# Antibody Fv designs against a Lachnospiraceae NusG family protein

Target, a transcription termination/antitermination NusG family protein from Lachnospiraceae: MFFLFSQSNKLYEREGAAIWYIQQCEKGQEKAAVQSWNQLHQSEKAEAFFFTYERMKRYEGAWHLLEEPLFPGVIFLEYQEGIPSDGQTGRETTKGAVSLDTETEQFLRELGGRAHRVPMSKGIIRNGTTIVTEGPLEGKESCIRKIDRHKRLARIAGPFNVPVCREEGFWMGLEITSKS

Starting Fv, numbered sequentially along each chain: VH: DVQLQESGPSLVKPSQTLSLTCSVTGDSIDSGYWSWIRKFPGNRLEYMGYVRRWGKTFYNPSLKSRISITRDTSKNQYYLDLNSVTTEDTATYYCANDDSGYWGQGTLVTVSA VL: DIVLTQSPATLSVTPGNSVSLSCRASQSVTSFLHWYQQKSHESPRLLIKYASQRVSGIPSRFSGSGSGTDFTLSINSVETEDFGMYFCQQDLKALDTFGGGTKLEIK

In silico complex, binder last:
Amino acid sequence: MFFLFSQSNKLYEREGAAIWYIQQCEKGQEKAAVQSWNQLHQSEKAEAFFFTYERMKRYEGAWHLLEEPLFPGVIFLEYQEGIPSDGQTGRETTKGAVSLDTETEQFLRELGGRAHRVPMSKGIIRNGTTIVTEGPLEGKESCIRKIDRHKRLARIAGPFNVPVCREEGFWMGLEITSKS
Amino acid sequence: DVQLQESGPSLVKPSQTLSLTCSVTGDSIDSGYWSWIRKFPGNRLEYMGYVRRWGKTFYNPSLKSRISITRDTSKNQYYLDLNSVTTEDTATYYCANDDSGYWGQGTLVTVSA
Amino acid sequence: DIVLTQSPATLSVTPGNSVSLSCRASQSVTSFLHWYQQKSHESPRLLIKYASQRVSGIPSRFSGSGSGTDFTLSINSVETEDFGMYFCQQDLKALDTFGGGTKLEIK
Repeated sequence: MFFLFSQSNKLYEREGAAIWYIQQCEKGQEKAAVQSWNQLHQSEKAEAFFFTYERMKRYEGAWHLLEEPLFPGVIFLEYQEGIPSDGQTGRETTKGAVSLDTETEQFLRELGGRAHRVPMSKGIIRNGTTIVTEGPLEGKESCIRKIDRHKRLARIAGPFNVPVCREEGFWMGLEITSKS
Repeated sequence: DVQLQESGPSLVKPSQTLSLTCSVTGDSIDSGYWSWIRKFPGNRLEYMGYVRRWGKTFYNPSLKSRISITRDTSKNQYYLDLNSVTTEDTATYYCANDDSGYWGQGTLVTVSA
Repeated sequence: DIVLTQSPATLSVTPGNSVSLSCRASQSVTSFLHWYQQKSHESPRLLIKYASQRVSGIPSRFSGSGSGTDFTLSINSVETEDFGMYFCQQDLKALDTFGGGTKLEIK
């Protein structure tokens, strides 16, 4: 018996007609790729987007909050009722597009919300155990594989079918505010 | 700077359709989330729904049978239609851009015979 | 639907004192919780996004904290212009929901 997504049935019902696909682009060109795709496909019931995350960097004597691509070189395509057929190529209606599995889609929706933007998390380390006190990583401590306290980043691993993070996972913001 | 302004009648009779217009300046409604929110007497806020790119909508389930949100990108306007109103629909109606957190000034709509 | 419960319903304060307003969610919204201020006859104004991020132009006496189900808006040294209604809002789950509001009034 499995009911892995009972608490997410609203999300599943809302997305029941929508399907996410992944398409690669040149790293650093995610915004431009999304804009170009959306302009070229205005007549389709589809929308391109990409995920960003907040991170902090120190320069000029102060900490600054920046927004960077969560998956460099990756954009997402949301189709209302799947990808239109392109004839003889079968299920590949966009070059290099790969459908995203449901578990990964739900995880990403919870992480970035409607804006596809992952805010900074905050946490503490107590007796070698990480406790997330604020942000999208709260309750997801088991997915944290590495913390870089100096850069205020955490590496998140899991069964993701996003190509860029398949083996190493992906980084997002985490500030450790105390350690004991 | 995004600016939003609601317009429409301030008095609607029961069983009629409440129709409001949101006029937007300072940004295009072609992308983003463009919503309607109402505030009842007693300060309770209710999210009614949104329209986004390509006319995709989301509606509050409690209103789903009565609500329609549409847009006209050439006029940079979006609209609320609420059918079969009752006195319980008396509220201040706001249009808002969920992306920026900017709201219009609101318009009071009274439903009475 | 996620229910947001704000307390207290009314908070009377002398200008110069500090206050804290509570918002509790019926289930976790992680940090997708936002705070609005609404003064009489004005549009709601976004103060804090993502639980703790002050919006550009909002005075530093406003701060937010919390995650998951328990959230706090703090106003350090309340000024006369701060009186009005305060609402929390979540937008993590499908239907956006609002708290019932806290009225901040002069004592």

All structures and binding effects described here were predicted by computation, and none is an experimental result.

Design 1. VL p.Ser31Trp, p.Tyr50Gly and p.Asp96Glu gave much lower predicted affinity than the starting Fv, which remained the parent. Ser31 had grazed the target's Pro119, Gly135 and Pro136, Tyr50 had rested against Pro119, and Asp96 had formed a salt bridge with Arg114. The mutant could not be placed reliably. Losing an aromatic ring against proline may have hurt, but the three effects could not be separated.

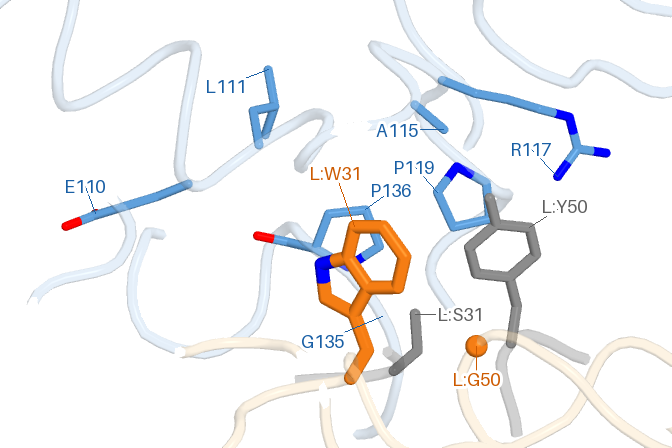
VL p.Ser31Trp and p.Tyr50Gly near target Pro119, Gly135 and Pro136, with old side chains gray, new ones orange and target residues blue. Here and below, any dashes link polar atoms that lie close in one sampled model; the text follows the consensus of the predictions, so the two can differ.

Design 2. With VH p.Trp54Tyr, VH p.Asp98Thr and VL p.Asp91Trp, predicted affinity was far lower, and the parent was kept. Trp54 had lain against target Gln42 and Ala46, while Asp98 had paired with Arg114 and Asp91 had brushed it. No dependable pose emerged. Removing two acids near one arginine, and adding a large ring there, was a plausible cause.

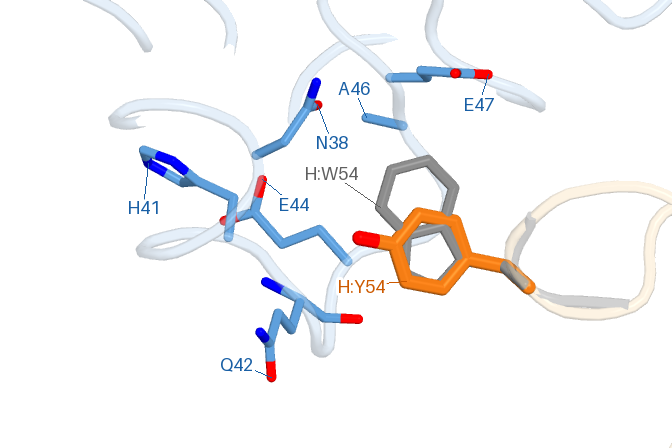
VH p.Trp54Tyr, overlaid on the parent's pose, near target Gln42 and Ala46.

Design 3. VH p.Lys56Arg, VL p.Ser31Val and VL p.Gln53Arg produced higher predicted affinity and were carried forward. Arg56 made firmer contact with target Gln80 than lysine had, and Val31 settled against Pro119, Glu134 and Gly135, where serine had made only light contacts. In CDR-L2, Arg53 turned a hydrogen bond to Glu54 into a salt bridge and also reached Leu65. The pose shifted, and VH Trp54 stopped leaning on Ala46. Better charge pairing and fuller packing could both have contributed.

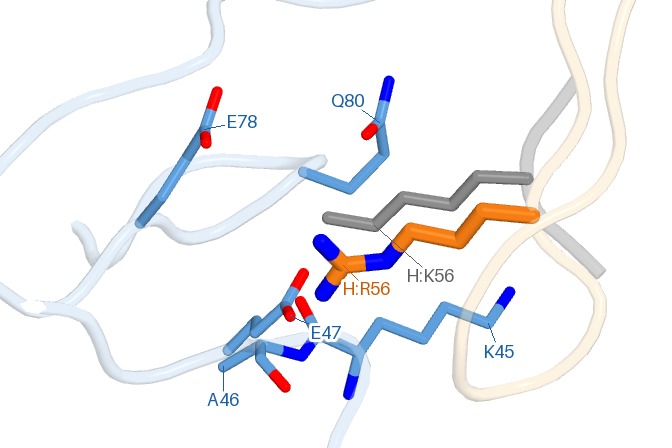
VH p.Lys56Arg near target Glu47, Glu78 and Gln80.

Design 4. Combining VH p.Tyr50Trp with VL p.Phe32Leu and p.Leu92Glu left predicted affinity much lower, so design 3 stayed the parent. Tyr50 had only skimmed target Arg114, but Phe32 had covered Leu111, Gly112, Gly113 and Pro119, and Leu92 had lain against Glu110. The mutant had no trustworthy pose. Glycines expose backbone that suits a flat ring, which leucine may have replaced poorly, and Glu92 risked repulsion from Glu110.

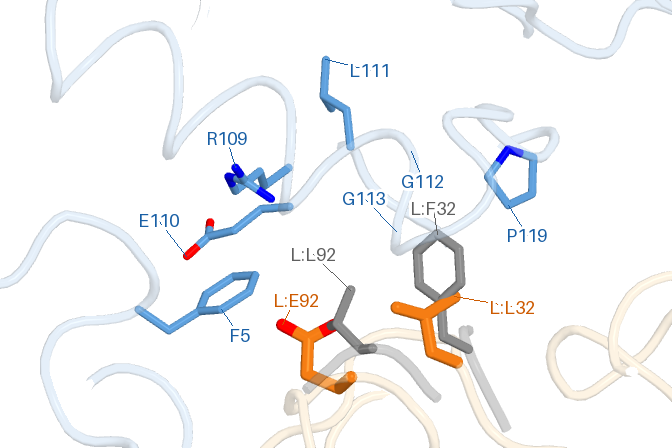
VL p.Phe32Leu and p.Leu92Glu, overlaid on the parent's pose, near target Glu110, Gly112, Gly113 and Pro119.

Design 5. VL p.Leu92Tyr alone made predicted affinity far lower and was discarded. This CDR-L3 leucine had sat against Glu110 in a target helix, and with tyrosine the complex could not be modelled with confidence. The site probably had too little room for a long, rigid aromatic side chain.

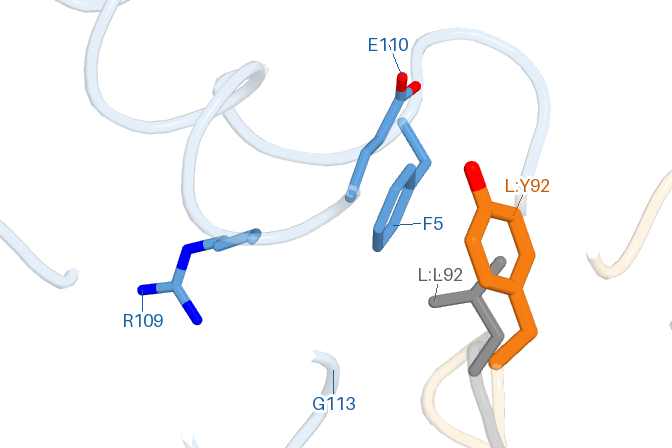
VL p.Leu92Tyr, overlaid on the parent's pose, near target Arg109, Glu110 and Gly113.

Design 6. After VH p.Arg53Leu, VH p.Asp98Asn and VL p.Phe32Val, predicted affinity was again much lower, and the parent stood. Arg53 had contacted target Asn38 and Glu47. Asparagine could not supply Asp98's charge to Arg114, and valine offered less surface than Phe32 for the Leu111 to Gly113 stretch. With no reliable pose, any of these could have been responsible.

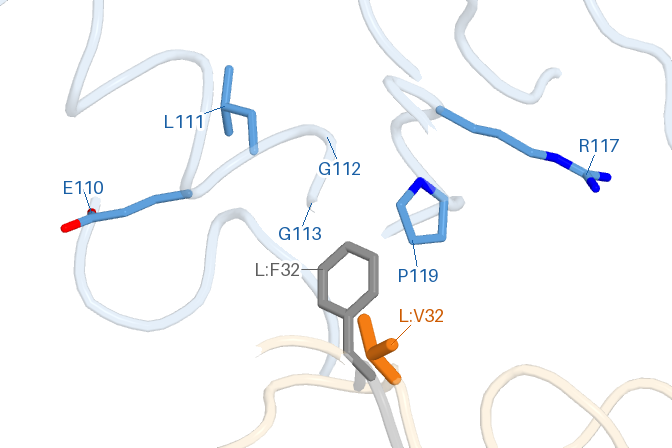
VL p.Phe32Val near target Leu111, Gly112, Gly113 and Pro119.

Design 7. The single mutation VL p.Asp96Val gave higher predicted affinity, making this the new parent. A salt bridge to target Arg114 became a faint contact, and the pose shifted. VH Tyr33 and VL Thr30 gained hydrogen bonds to the backbones of Arg114 and Glu110, respectively, and VH Arg56 met Glu47. Lost were VH Arg52's salt bridge to Glu78, VH Trp54's hydrogen bond to the Ala46 backbone and Thr30's contact with Pro136. Since Arg114 already had VH Asp98 as a partner, another acid may have cost more to strip of water than it repaid.

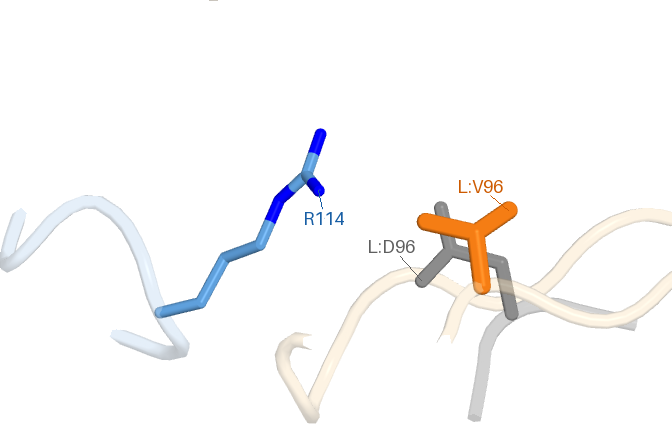
VL p.Asp96Val beside target Arg114.

Design 8. VH p.Arg56Lys with VL p.Val31Phe left predicted affinity about the same, and neither was adopted. Lys56 gave up arginine's hydrogen bond to the target's Ala46 backbone and its contact with Glu47. Phe31 added Pro119 to valine's contacts with Gly135 and Pro136, but VL Phe32 lost Pro119, and VH Arg53 came near the like-charged target Lys31. Gains and losses may have cancelled.

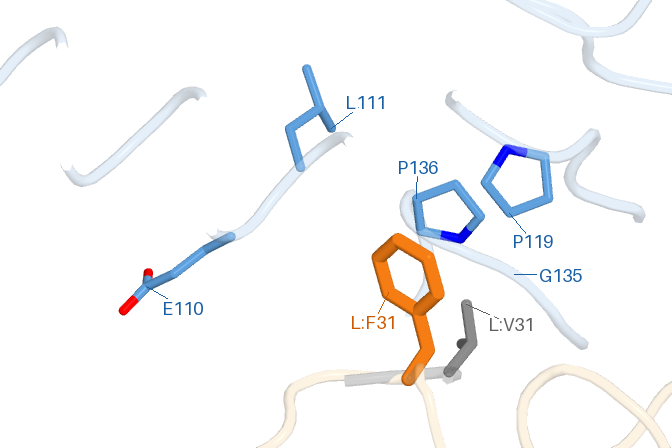
VL p.Val31Phe near target Pro119, Gly135 and Pro136.

Design 9. For VH p.Tyr33Phe and p.Trp54Ser, predicted affinity was higher, and both entered the parent. Phe33 in CDR-H1 still lay against target Arg114 and Ala115, without tyrosine's hydrogen bond to the Arg114 backbone. Trp54 had by now been contacting Asn38 and Gln39, whereas Ser54 had no lasting partner. These losses did not explain the improvement, though they suggested that neither the hydroxyl nor the indole was essential.

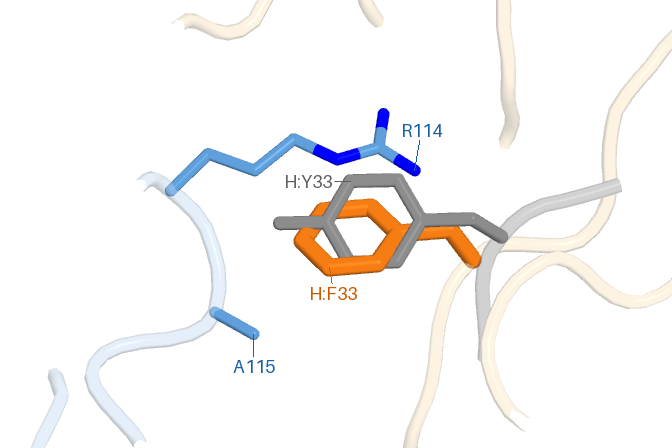
VH p.Tyr33Phe beside target Arg114 and Ala115.

Design 10. VL p.Asp91His by itself resulted in far lower predicted affinity, leaving design 9 as the parent. Both residues contacted target Arg114, but the Fv adopted a different pose. A small acid probably suited the arginine's surroundings better than a larger, mostly neutral ring, which was also consistent with the tryptophan in design 2.

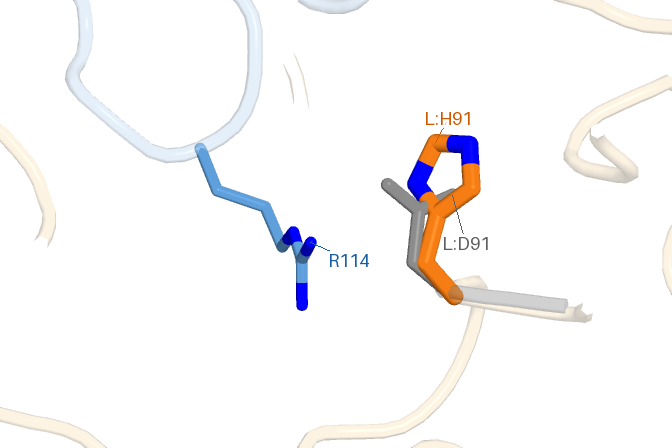
VL p.Asp91His beside target Arg114, with the parent overlaid on the new pose.

Design 11. VH p.Ser54Asn, VL p.Thr30Asn and VL p.Leu92Glu together gave much lower predicted affinity and were not kept. Asn54 gained only a glancing contact with target Gln35. Asn30 stayed against Glu110 but lacked threonine's hydrogen bond to its backbone. Glu92 kept a backbone-to-backbone hydrogen bond with Arg114 but lost leucine's contact with Glu110, perhaps through charge repulsion. VH Asp98 also lost its close packing with Arg114.

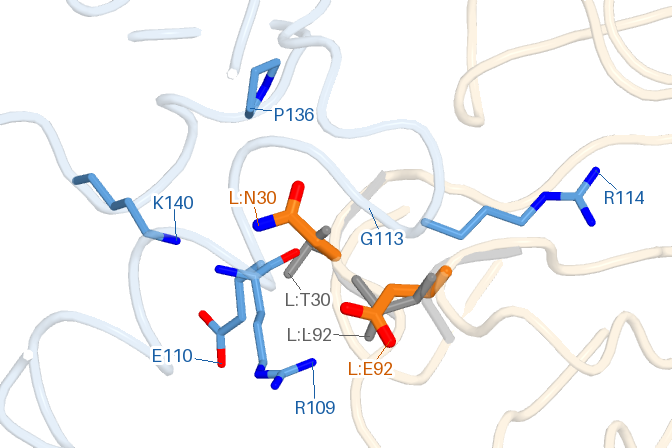
VL p.Leu92Glu and p.Thr30Asn near target Glu110, Gly113 and Arg114.

Design 12. With VH p.Arg52Lys and VL p.Ala94Ser, predicted affinity was essentially unchanged, as was the parent. Lysine preserved the salt bridge to target Glu47, serine grazed Arg114 as alanine had, and VH Arg56 gained contact with Asn38. Either positive side chain appeared adequate at VH 52.

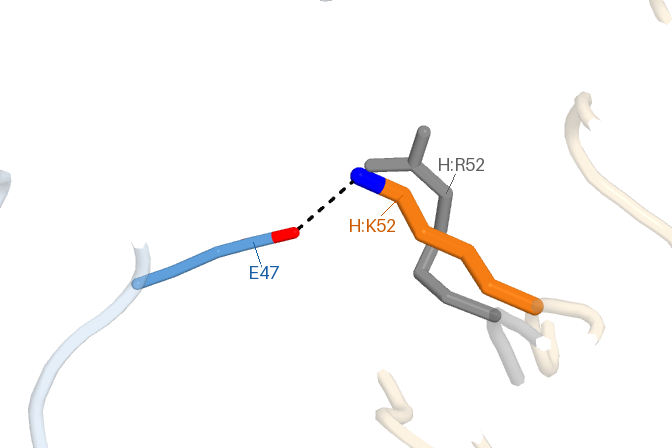
VH p.Arg52Lys beside target Glu47.

Design 13. VH p.Phe33Asp, VL p.Ser52Arg and VL p.Arg53Phe brought far lower predicted affinity, so the parent was retained. Asp33 lost the ring's contacts with target Arg114 and Ala115. Arg52 replaced serine's hydrogen bond to Glu134 with a salt bridge but approached the positive Lys122, while Phe53 traded the Glu54 salt bridge for contact with Met120. VH Tyr50 and VH Arg52 gained contacts with Arg114, but VL Thr30 lost its Glu110 hydrogen bond and VL Val31 left Pro136. The new interactions apparently could not offset the losses.

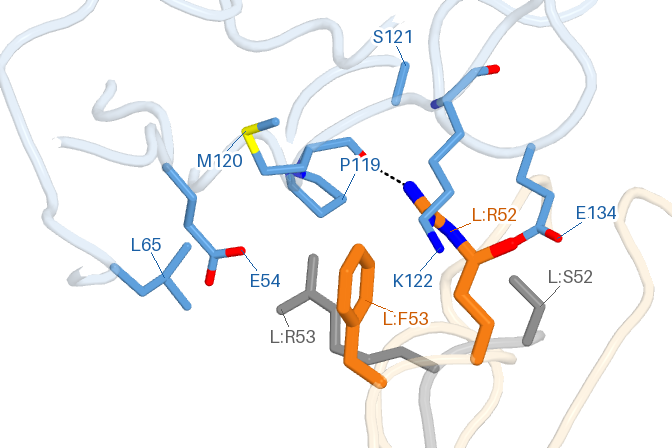
VL p.Ser52Arg and p.Arg53Phe near target Glu54, Met120, Lys122 and Glu134.

Design 14. The set VH p.Arg52His, VL p.Arg53Met and VL p.Val96Asp had much lower predicted affinity and was dropped. His52 reduced the salt bridge with target Glu47 to a hydrogen bond, and Met53 gave up the one with Glu54. Asp96 restored a salt bridge to Arg114, where valine had been nestling. As the pose shifted, VL Thr30 lost its Glu110 hydrogen bond, and VL Ser52 and Asp91 lost packing with Glu134 and Arg114, respectively. Removing two positive partners for target glutamates may have compounded the reversal of design 7.

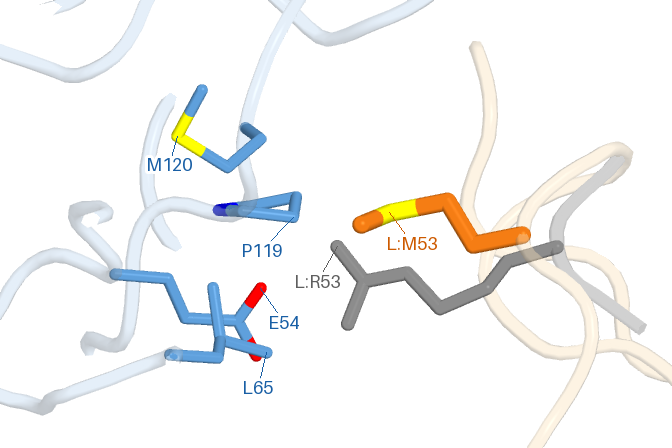
VL p.Arg53Met near target Glu54, Pro119 and Met120.

Design 15. VL p.Ser52His, p.Leu92Gln and p.Ala94Val made little difference to predicted affinity, and the parent stayed. His52 contacted target Glu134 without serine's hydrogen bond, and Val94, like alanine, only brushed Arg114. Gln92 exchanged the Glu110 contact for a hydrogen bond to the Arg109 backbone and kept its backbone bond to Arg114. VL Asp91 gained a backbone hydrogen bond with Arg114, while VH Asp98 lost packing there. A neutral, flexible residue thus seemed acceptable at VL 92.

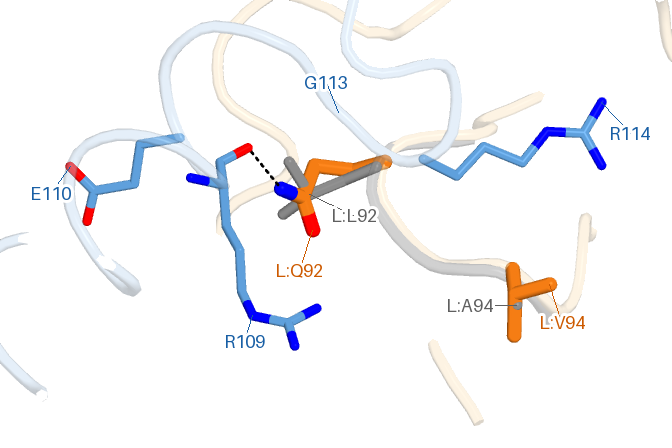
VL p.Leu92Gln and p.Ala94Val near target Arg109, Glu110 and Arg114.

Design 9 was the best overall, with a confidently modelled interface and far higher predicted affinity than the starting Fv. It carried VH p.Tyr33Phe, p.Trp54Ser and p.Lys56Arg, and VL p.Ser31Val, p.Gln53Arg and p.Asp96Val.

Its sequence: VH: DVQLQESGPSLVKPSQTLSLTCSVTGDSIDSGFWSWIRKFPGNRLEYMGYVRRSGRTFYNPSLKSRISITRDTSKNQYYLDLNSVTTEDTATYYCANDDSGYWGQGTLVTVSA VL: DIVLTQSPATLSVTPGNSVSLSCRASQSVTVFLHWYQQKSHESPRLLIKYASRRVSGIPSRFSGSGSGTDFTLSINSVETEDFGMYFCQQDLKALVTFGGGTKLEIK

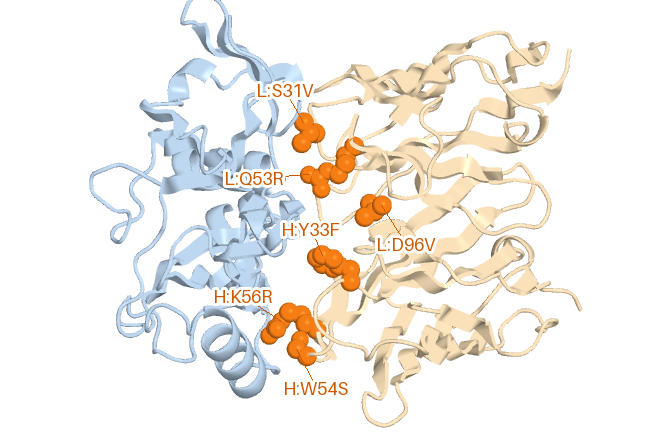
The final complex, with the target pale blue, the Fv pale orange and side chains that differ from the start as orange spheres.

The predictions favored an interface centred on the target's Arg114 loop, surrounded by acids at VH 98 and VL 91, a ring at VH 33, a hydrogen bond from VH Tyr47 and a small nonpolar residue at VL 96. Alongside it, they favored aromatic VL Phe32 and Tyr50 over the target's Leu111 to Gly113 stretch and Pro119, a hydrophobic residue at VL 31, and VL Thr30 with leucine or glutamine at VL 92 near the Glu110 helix. Positive side chains at VH 52 and VL 53 suited target Glu47 and Glu54, while VH 54 needed no bulk.

The clearest things to avoid, each supported by a single-mutation comparison, were histidine at VL 91, tyrosine at VL 92 and aspartate at VL 96. The predictions also disfavored glutamate at VL 92, shrinking VL Phe32, and removing the charge at VH 98 or VL 53, though each of those was tested only alongside other mutations.